# A nanobody on the strand face of PilP

The surface covered by this nanobody lies on the pilus assembly protein PilP from Shimia. It consists mainly of β-strands, where hydrophobic side chains sit beside a cluster of arginines, and takes in parts of the neighbouring loops.

Target sequence, possibly a single domain of the protein: MSDKTPKHVADQATTKGAMRQRNRLTLIGVMGNEKNPYALLMTTNRRILRVKLGDNTPGGRVAAIGKDTIVLNGGGRTTTLEIPG

Starting nanobody (VHH): EVQLVESGGGLVQAGGSLRLFCAASGFTVSNSLMAWLRQAPGKRREWVADIFGRGLTFYADSVKDRFTISRDNAKNTVSLQMNSLKPEDTAIYFCARYRIPTIDDDTDIDSREDYWGQGTQVTVSS

The predicted pose of the binder on its target:
Amino acid sequence: MSDKTPKHVADQATTKGAMRQRNRLTLIGVMGNEKNPYALLMTTNRRILRVKLGDNTPGGRVAAIGKDTIVLNGGGRTTTLEIPG
Amino acid sequence: EVQLVESGGGLVQAGGSLRLFCAASGFTVSNSLMAWLRQAPGKRREWVADIFGRGLTFYADSVKDRFTISRDNAKNTVSLQMNSLKPEDTAIYFCARYRIPTIDDDTDIDSREDYWGQGTQVTVSS
Repeated sequence: MSDKTPKHVADQATTKGAMRQRNRLTLIGVMGNEKNPYALLMTTNRRILRVKLGDNTPGGRVAAIGKDTIVLNGGGRTTTLEIPG
Repeated sequence: EVQLVESGGGLVQAGGSLRLFCAASGFTVSNSLMAWLRQAPGKRREWVADIFGRGLTFYADSVKDRFTISRDNAKNTVSLQMNSLKPEDTAIYFCARYRIPTIDDDTDIDSREDYWGQGTQVTVSS
């Protein structure tokens, strides 16, 4: 999937100057309610992904969403991300 | 109604410091994904710094270790402390709030800022 300048109201801003070296996902928030939690992940090109249980992400399929954590399964691996700090 | 008002800009000599402020109304900055952006003459707007949820911060490489983003939840403000200023930091600085994607959003939609203020001019003389 290519990164494109969006047509949304906020699309005048770009993230070109904030390039990251690797395709890394960062957990930046967990929201929603206990029945329907969702997580916000940020990619290295500064896109914000809203994900729920079962969604596919570049880091794997969402297996669990905790209070400050998300568990991703992919390629026989389990990756747990925590909100940094 | 969502409103962001930047202030604190001005003229400063290279090597100096300046502190910008962003007053938010219509939403709570502590529950939001906030950023500072800047736009130099003739250039595209570029990202400078983020502050997220629990005080998680990120900085563009060009400003890392010189700028500090912070917020005051009681005053509902976001600040940018700028030290060791260089002429290339000259720009209009904007405070911004990130749009949080909804479940119906197209994956091609950049989840960038959905609100920003009018900006405050920072001019760094050599």

All structures and effects described here were computed, and none was confirmed by experiment. Residues are numbered sequentially along each chain, not by an antibody scheme. Each candidate was made from the current lead, the best design so far, and compared with it.

## CDR3 and the target's strands

The first candidate combined Ile103Gly and Arg112Asn in CDR3, and it came out ahead in the prediction. The starting design could not be placed reliably on PilP, so there were no earlier contacts to compare. In the new model, Asn112 hydrogen-bonded to the backbone of target Asn45 and Arg46, while Gly103 made no lasting contact. The short amide may have suited this backbone, although the pair did not separate the two effects. This design became the current lead.

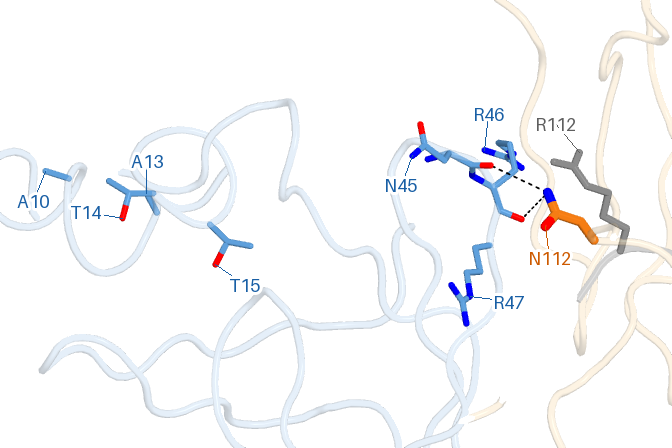
Arg112Asn near target Asn45, Arg46 and Arg47, with the old side chain gray, the new one orange and target residues blue. The close-ups each come from a single predicted structure, whose polar contacts are dashed; the text follows the consensus of the predictions, so the two can differ.

## The patch around target Ile28 and Ile48

Leu33Asp, in CDR1, was predicted to destabilize the complex severely. Leu33 had rested against target Ile48, and with aspartate there the nanobody had no dependable placement. A carboxylate is costly to bury against a hydrocarbon side chain, which probably accounted for the loss.

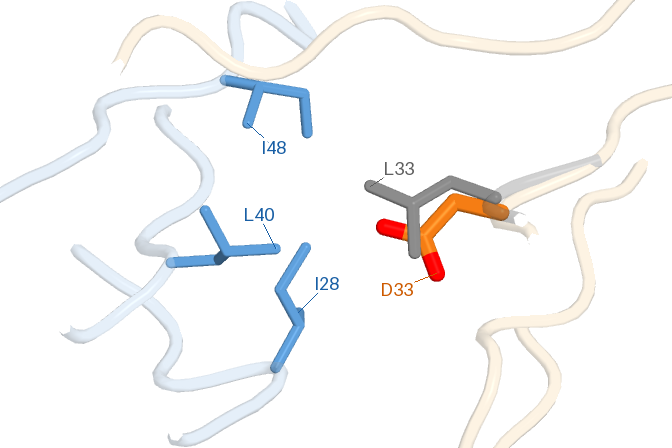
Leu33Asp, overlaid on the earlier pose, with target Ile28, Leu40 and Ile48.

Tyr98Val and Pro101Gln, made together in CDR3, ranked far worse. Both original rings had lain against target Ile48, and the variant settled into no convincing orientation. Shortening one side chain and making the other polar may have left that isoleucine poorly covered, but either mutation could have been responsible.

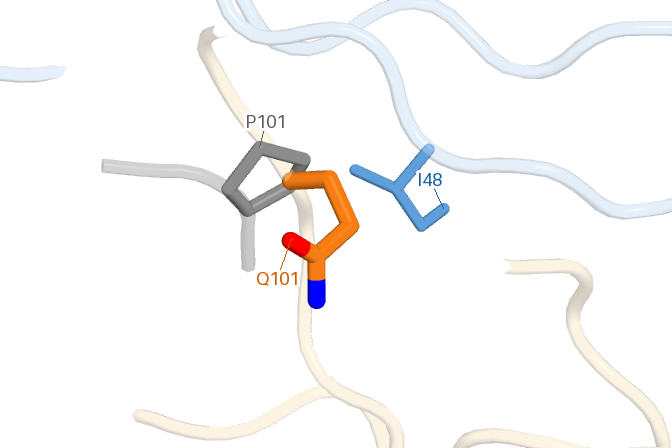
Pro101Gln beside target Ile48, superimposed on the earlier pose.

Pairing Leu56Tyr in CDR2 with Arg99Phe in CDR3 was computed to be highly unfavorable. Leu56 had fitted against target Ile28 and Pro84, whereas Arg99 had only grazed target Ile48. The variant's position was uncertain. Tyrosine may have been a poor shape for the leucine site, though a cost from Phe99 could not be excluded.

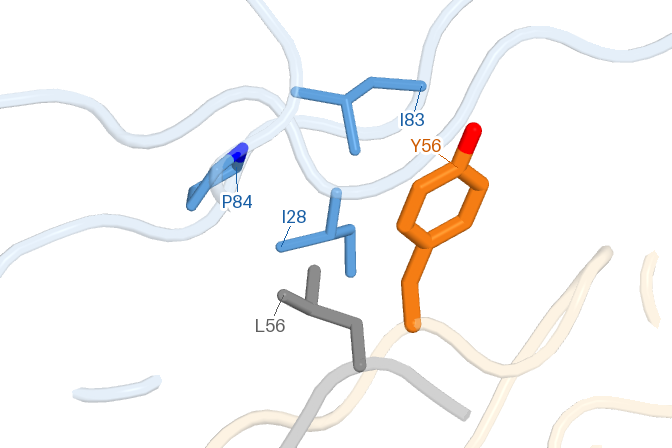
Leu56Tyr with target Ile28, Ile83 and Pro84.

The single CDR2 mutation Phe52Gln was expected to reduce affinity sharply. The phenyl ring had covered target Ile28 and Met42, and without it no reliable complex emerged. A flexible, polar amide was presumably a poor substitute for a broad nonpolar face on this patch.

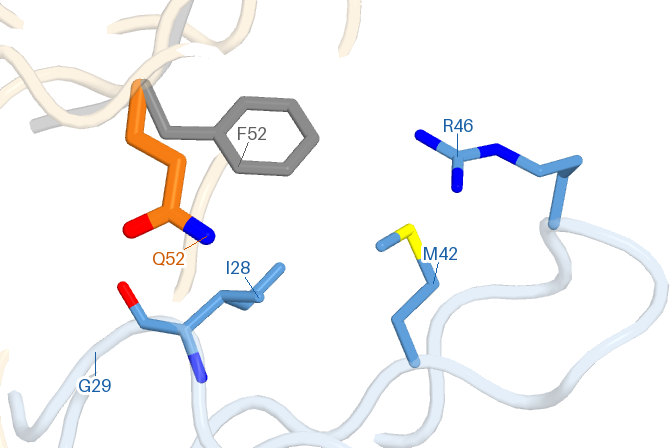
Phe52Gln, laid onto the earlier pose, near target Ile28, Gly29, Met42 and Arg46.

## CDR3 along target Asn45 to Arg50

Asn112Arg restored the starting residue at this CDR3 position and came out behind in the prediction. The hydrogen bonds to the backbone of target Asn45 and Arg46 disappeared, Arg112 found no stable partner, and the nanobody shifted. Because Gly103 stayed, this showed that asparagine was favored in its own right. A long, positive side chain probably fitted badly beside the target's arginines.

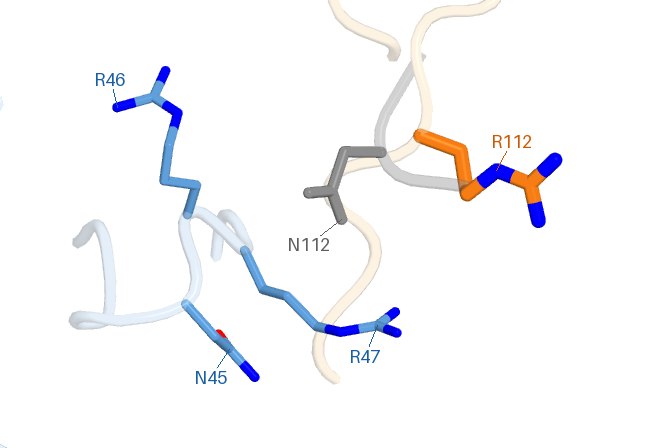
Asn112Arg next to target Asn45, Arg46 and Arg47.

The CDR3 candidate carrying Tyr98Ser and Asn112Val ranked much worse and could not be positioned with confidence. Serine has little of the reach that had brought Tyr98 onto target Ile48, and a valine side chain cannot reproduce the hydrogen bonds from Asn112 to target Asn45 and Arg46. Either loss may have contributed.

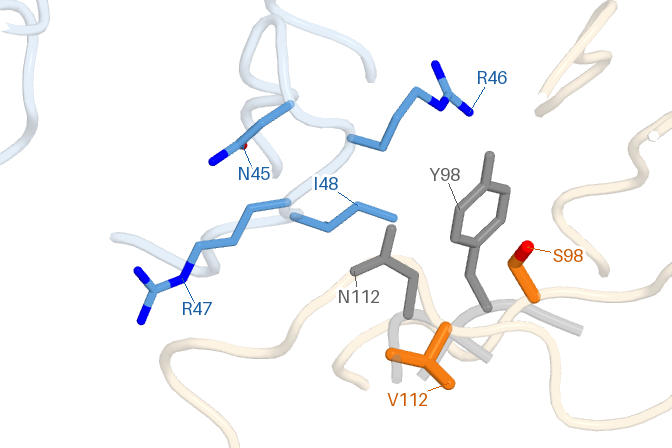
Tyr98Ser and Asn112Val with target Asn45, Arg46, Arg47 and Ile48.

Pro101Ser with Asp106Val, also in CDR3, was predicted to stabilize the complex. Pro101 had leaned on target Ile48, whereas Ser101 formed backbone-to-backbone hydrogen bonds with target Ile48 and Arg50. Proline lacks a backbone NH, so replacing it plausibly let the loop pair with the strand, although that mutation was not tested alone. Asp106 had brushed target Arg47, and Val106 held no consistent contact. The nanobody shifted, with its Ile100 reaching target Ile48 and its Phe58 leaving target Ile28. Both mutations were carried forward.

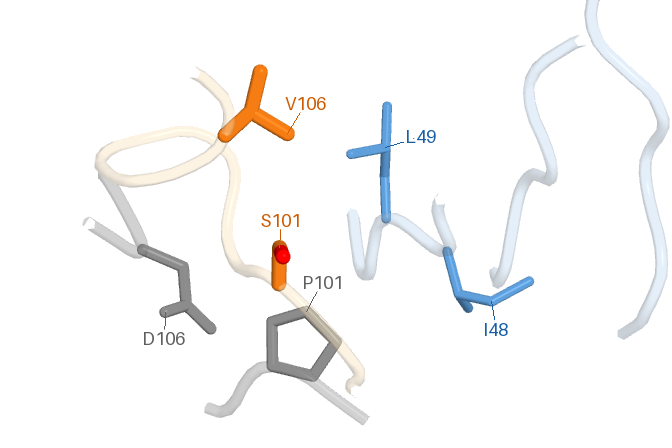
Pro101Ser and Asp106Val, shown with target Ile48 and Leu49.

Tyr98Arg, alone in CDR3, was expected to enhance affinity. Tyr98 had hydrogen-bonded to target Arg46 and lain against both it and Ile48. Arg98 kept the Ile48 contact and bonded to the backbone of Arg46, despite bringing two positive charges close together. Binder Phe52 also gained contact with target Ile48, and binder Phe58 returned to target Ile28. These gains may have outweighed the repulsion, and Arg98 joined the current lead.

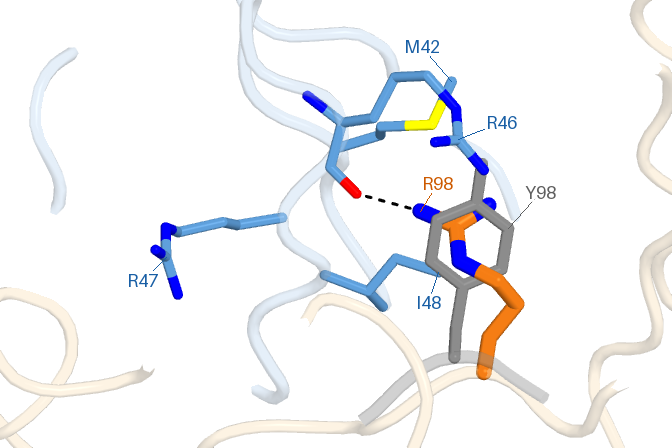
Tyr98Arg among target Met42, Arg46, Arg47 and Ile48.

## CDR2 and CDR3 across the strand face

Leu56Val in CDR2, combined with Asp110Glu and Glu113Tyr in CDR3, came out far behind in the prediction, with no trustworthy placement. Previously Leu56 had contacted target Ile28 and Pro84, Glu113 had formed a salt bridge with target Arg46, and Asp110 had lacked a regular partner. Valine may have been too short for the leucine site, but the three effects could not be separated.

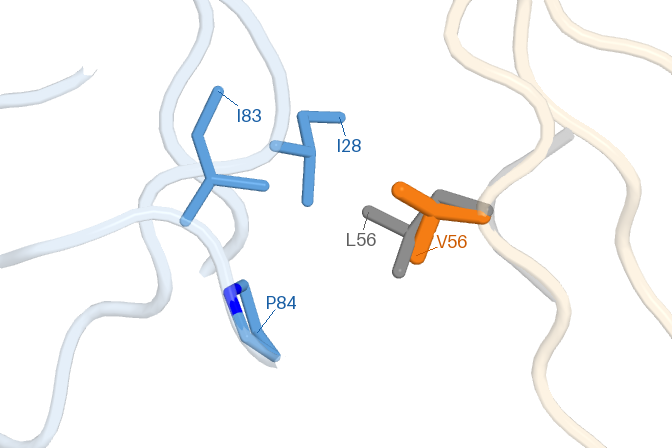
Leu56Val, overlaid on the earlier pose, with target Ile28, Ile83 and Pro84.

The CDR3 pair Ile100Asp and Ile109Trp was computed to be strongly unfavorable. Ile100 had touched target Ile48 and Arg50, and Asp100 stayed against Ile48 while forming a salt bridge with Arg50. Trp109 kept the backbone hydrogen bond to target Arg47, but binder Thr102 lost its contact with target Arg50. The new salt bridge was not enough, perhaps because of the cost of placing a charge beside Ile48 or accommodating tryptophan.

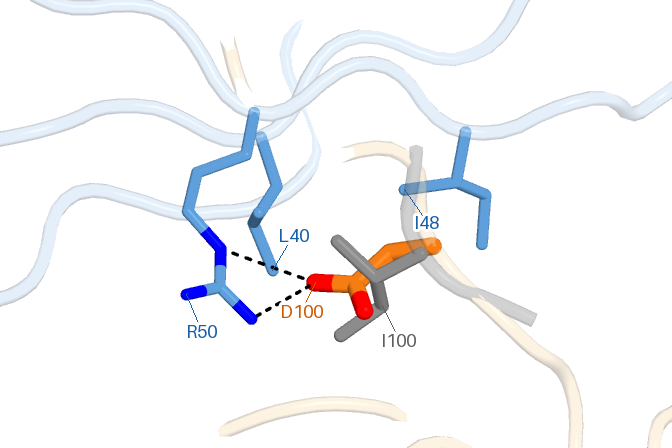
Ile100Asp near target Leu40, Ile48 and Arg50.

Ser101Phe in CDR3 left the ranking essentially unchanged. The backbone hydrogen bonds to target Ile48 and Arg50 persisted, and the ring settled on target Arg47, while binder Ile100 lost contact with target Ile48. Gain and loss may have cancelled, with the backbone doing most of the work at position 101. The current lead kept serine.

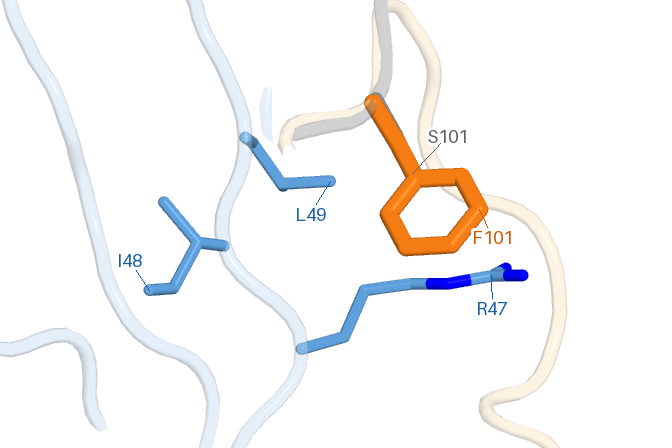
Ser101Phe beside target Arg47, Ile48 and Leu49.

A candidate with Phe58Tyr in CDR2 and Arg99Met and Ile109Gln in CDR3 was predicted to destabilize the complex greatly. Phe58 had spanned target Ile28 and Met42, but Tyr58 retained only Met42. Met99, like the arginine, merely skimmed target Ile48. Gln109 preserved the backbone bond to target Arg47 and, along with binder Val106, added packing against it. The lost Ile28 contact may have mattered, but the contacts did not readily explain so large a drop.

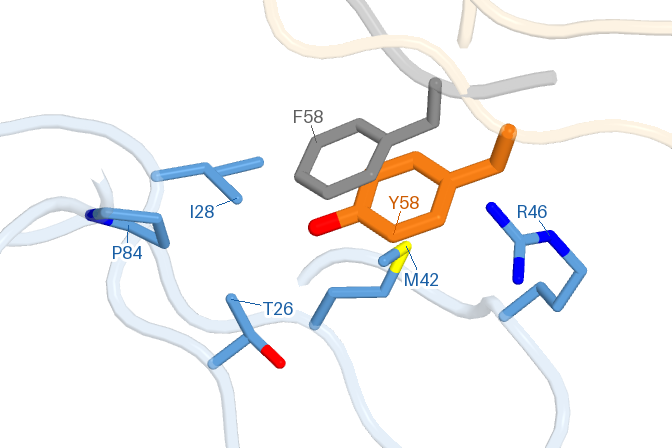
Phe58Tyr with target Thr26, Ile28, Met42, Arg46 and Pro84.

Arg98Tyr, Ser101Phe and Glu113Tyr, all in CDR3, together ranked better. Tyr98 again hydrogen-bonded to target Arg46 and rested on it and Ile48, removing the close pair of positive charges. Phe101 kept the backbone pairing and covered target Arg47. Tyr113 gave up the salt bridge to target Arg46 and found no lasting replacement. Binder Asn112 regained a bond to the Arg46 backbone, while binder Phe52 and Ile100 left target Ile48.

The mutations appeared to depend on one another, since Phe101 alone had been neutral and arginine had earlier outranked tyrosine at 98. Possibly Arg98 needed Glu113 to offset its charge. This combination became the current lead.

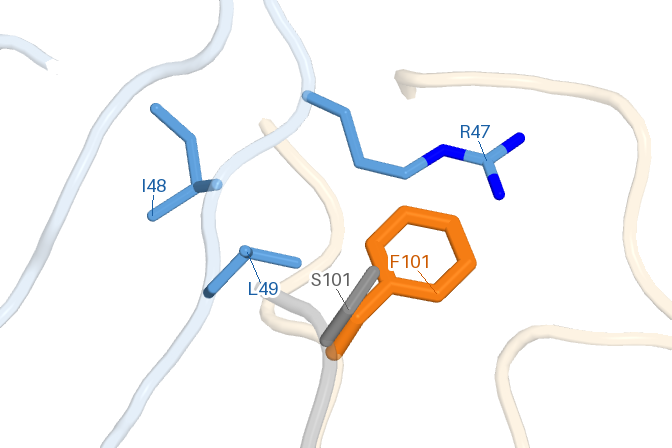
Ser101Phe near target Arg47, Ile48 and Leu49, with the previous binder laid onto the new pose.

## Around the target's charged side chains

Thr102Gly and Val106Ser in CDR3 came out about level with the current lead in the prediction and were not kept. Thr102 had lain against target Arg50, while Gly102 made only glancing contact with target Leu49 and Arg50. Val106 had rested on target Arg47, and Ser106 did not hold that contact. Neither original side chain seemed essential.

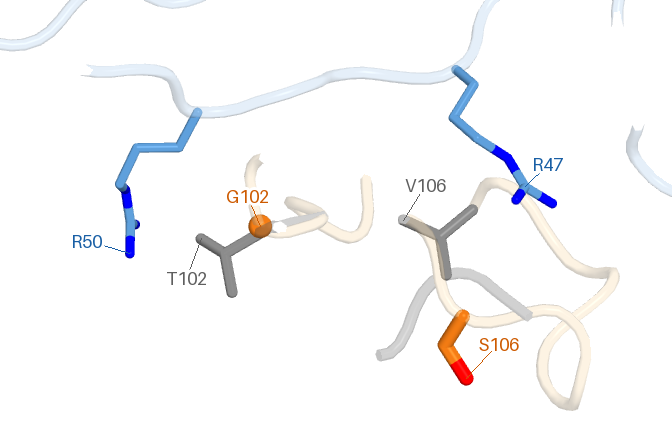
Thr102Gly and Val106Ser with target Arg47 and Arg50.

The neighbouring CDR3 mutations Ile100Thr and Phe101Tyr were expected to reduce affinity. The nanobody shifted, and Thr100 met target Ile48 where Ile100 had met target Arg50. Tyr101 reproduced the phenylalanine's backbone pairing and its contact with target Arg47. A preference for a nonpolar residue at 100 would fit both this result and the aspartate variant, though neither isolated that position.

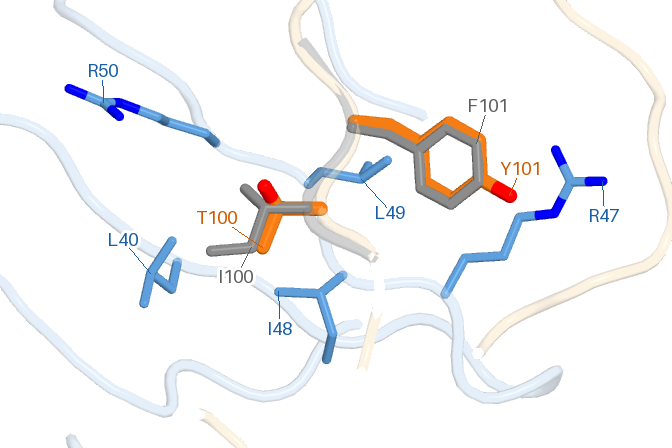
Ile100Thr and Phe101Tyr among target Leu40, Arg47, Ile48, Leu49 and Arg50.

With Arg54Leu in CDR2 and Ser111Thr and Tyr113Leu in CDR3, the design ranked far worse. Leu54 could not maintain the arginine's salt bridge with target Asp68, and the binding orientation changed. Position 111 only brushed target Arg47 in either form, and position 113 had no steady partner before or after. The broken salt bridge was the likeliest cause, although effects on CDR3 shape remained possible.

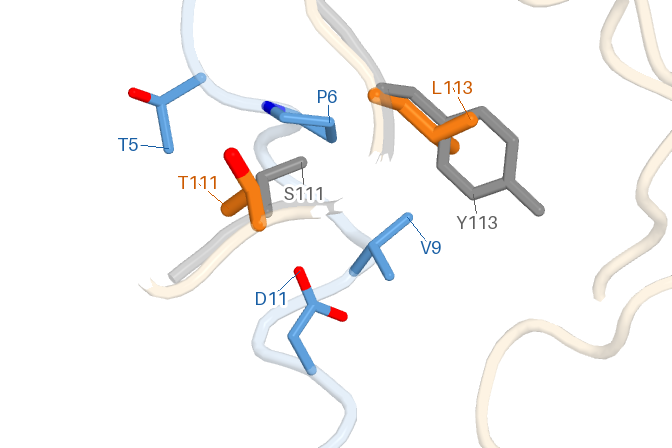
Ser111Thr and Tyr113Leu with target Thr5, Pro6, Val9 and Asp11, the previous binder superimposed on the new pose.

Asp50Tyr in CDR2, accompanied by Val106Thr and Asp110Glu in CDR3, was computed to be very unfavorable and yielded no reliable arrangement. Asp50 had formed a salt bridge with target Arg46, while Val106 had contacted target Arg47 and Asp110 had scarcely reached it. Since position 106 had tolerated serine, the bulky, neutral Tyr50 was a plausible cause. Glu110 could not be cleared, having now appeared in two poorly ranked candidates.

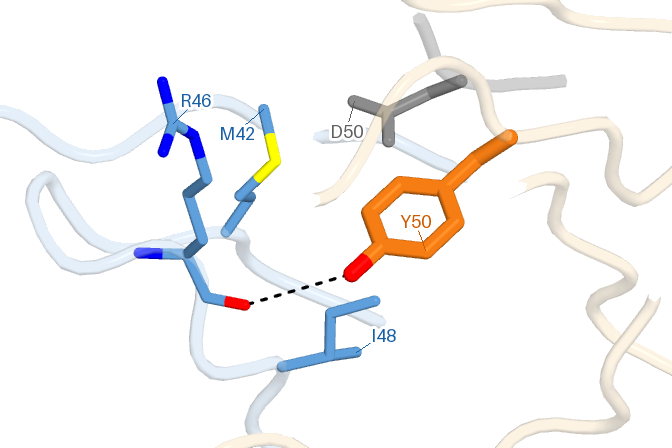
Asp50Tyr near target Met42, Arg46 and Ile48.

## The whole interface

The best design overall was the candidate that introduced Arg98Tyr, Ser101Phe and Glu113Tyr. It ranked far better than the start and had a confidently predicted interface. Its net mutations were Pro101Phe, Ile103Gly, Asp106Val, Arg112Asn and Glu113Tyr, all in CDR3.

Final sequence: EVQLVESGGGLVQAGGSLRLFCAASGFTVSNSLMAWLRQAPGKRREWVADIFGRGLTFYADSVKDRFTISRDNAKNTVSLQMNSLKPEDTAIYFCARYRIFTGDDVTDIDSNYDYWGQGTQVTVSS

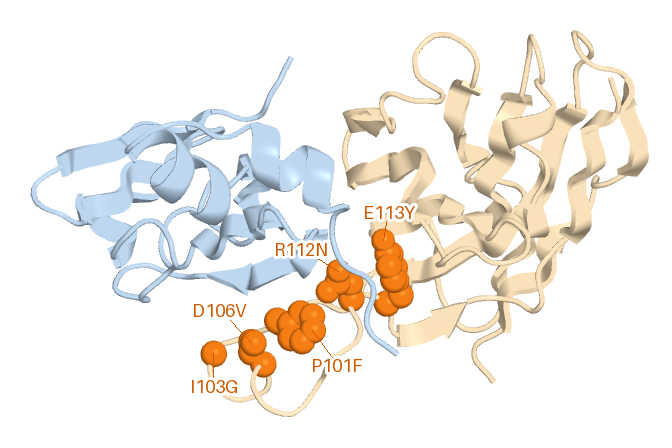
The final complex, with PilP pale blue, the nanobody pale orange and side chains that differ from the start as orange spheres.

The predictions favored nonpolar cover for the target's hydrophobic patch: binder Leu33 on target Leu40 and Ile48, and binder Phe52, Leu56 and Phe58 across target Ile28, Met42 and Pro84. The best design also matched charges, with binder Asp50 facing target Arg46 and binder Arg54 facing target Asp68, though neither pair was tested alone.

In CDR3, the predictions favored a large residue at 98, tyrosine or arginine depending on context, that could reach target Ile48 and hydrogen-bond to target Arg46. They also favored isoleucine at 100, a residue at 101 whose backbone could pair with the target strand, and asparagine at 112 for the backbone of target Asn45 and Arg46. Binder positions 102 and 106 appeared more forgiving.

The clearest changes to avoid were aspartate at 33, glutamine at 52 and arginine at 112. Combined mutations also argued, less directly, against small residues at 98, polar ones at 100, proline at 101 and resizing Leu56. An added salt bridge or extra packing did not by itself guarantee better predicted affinity.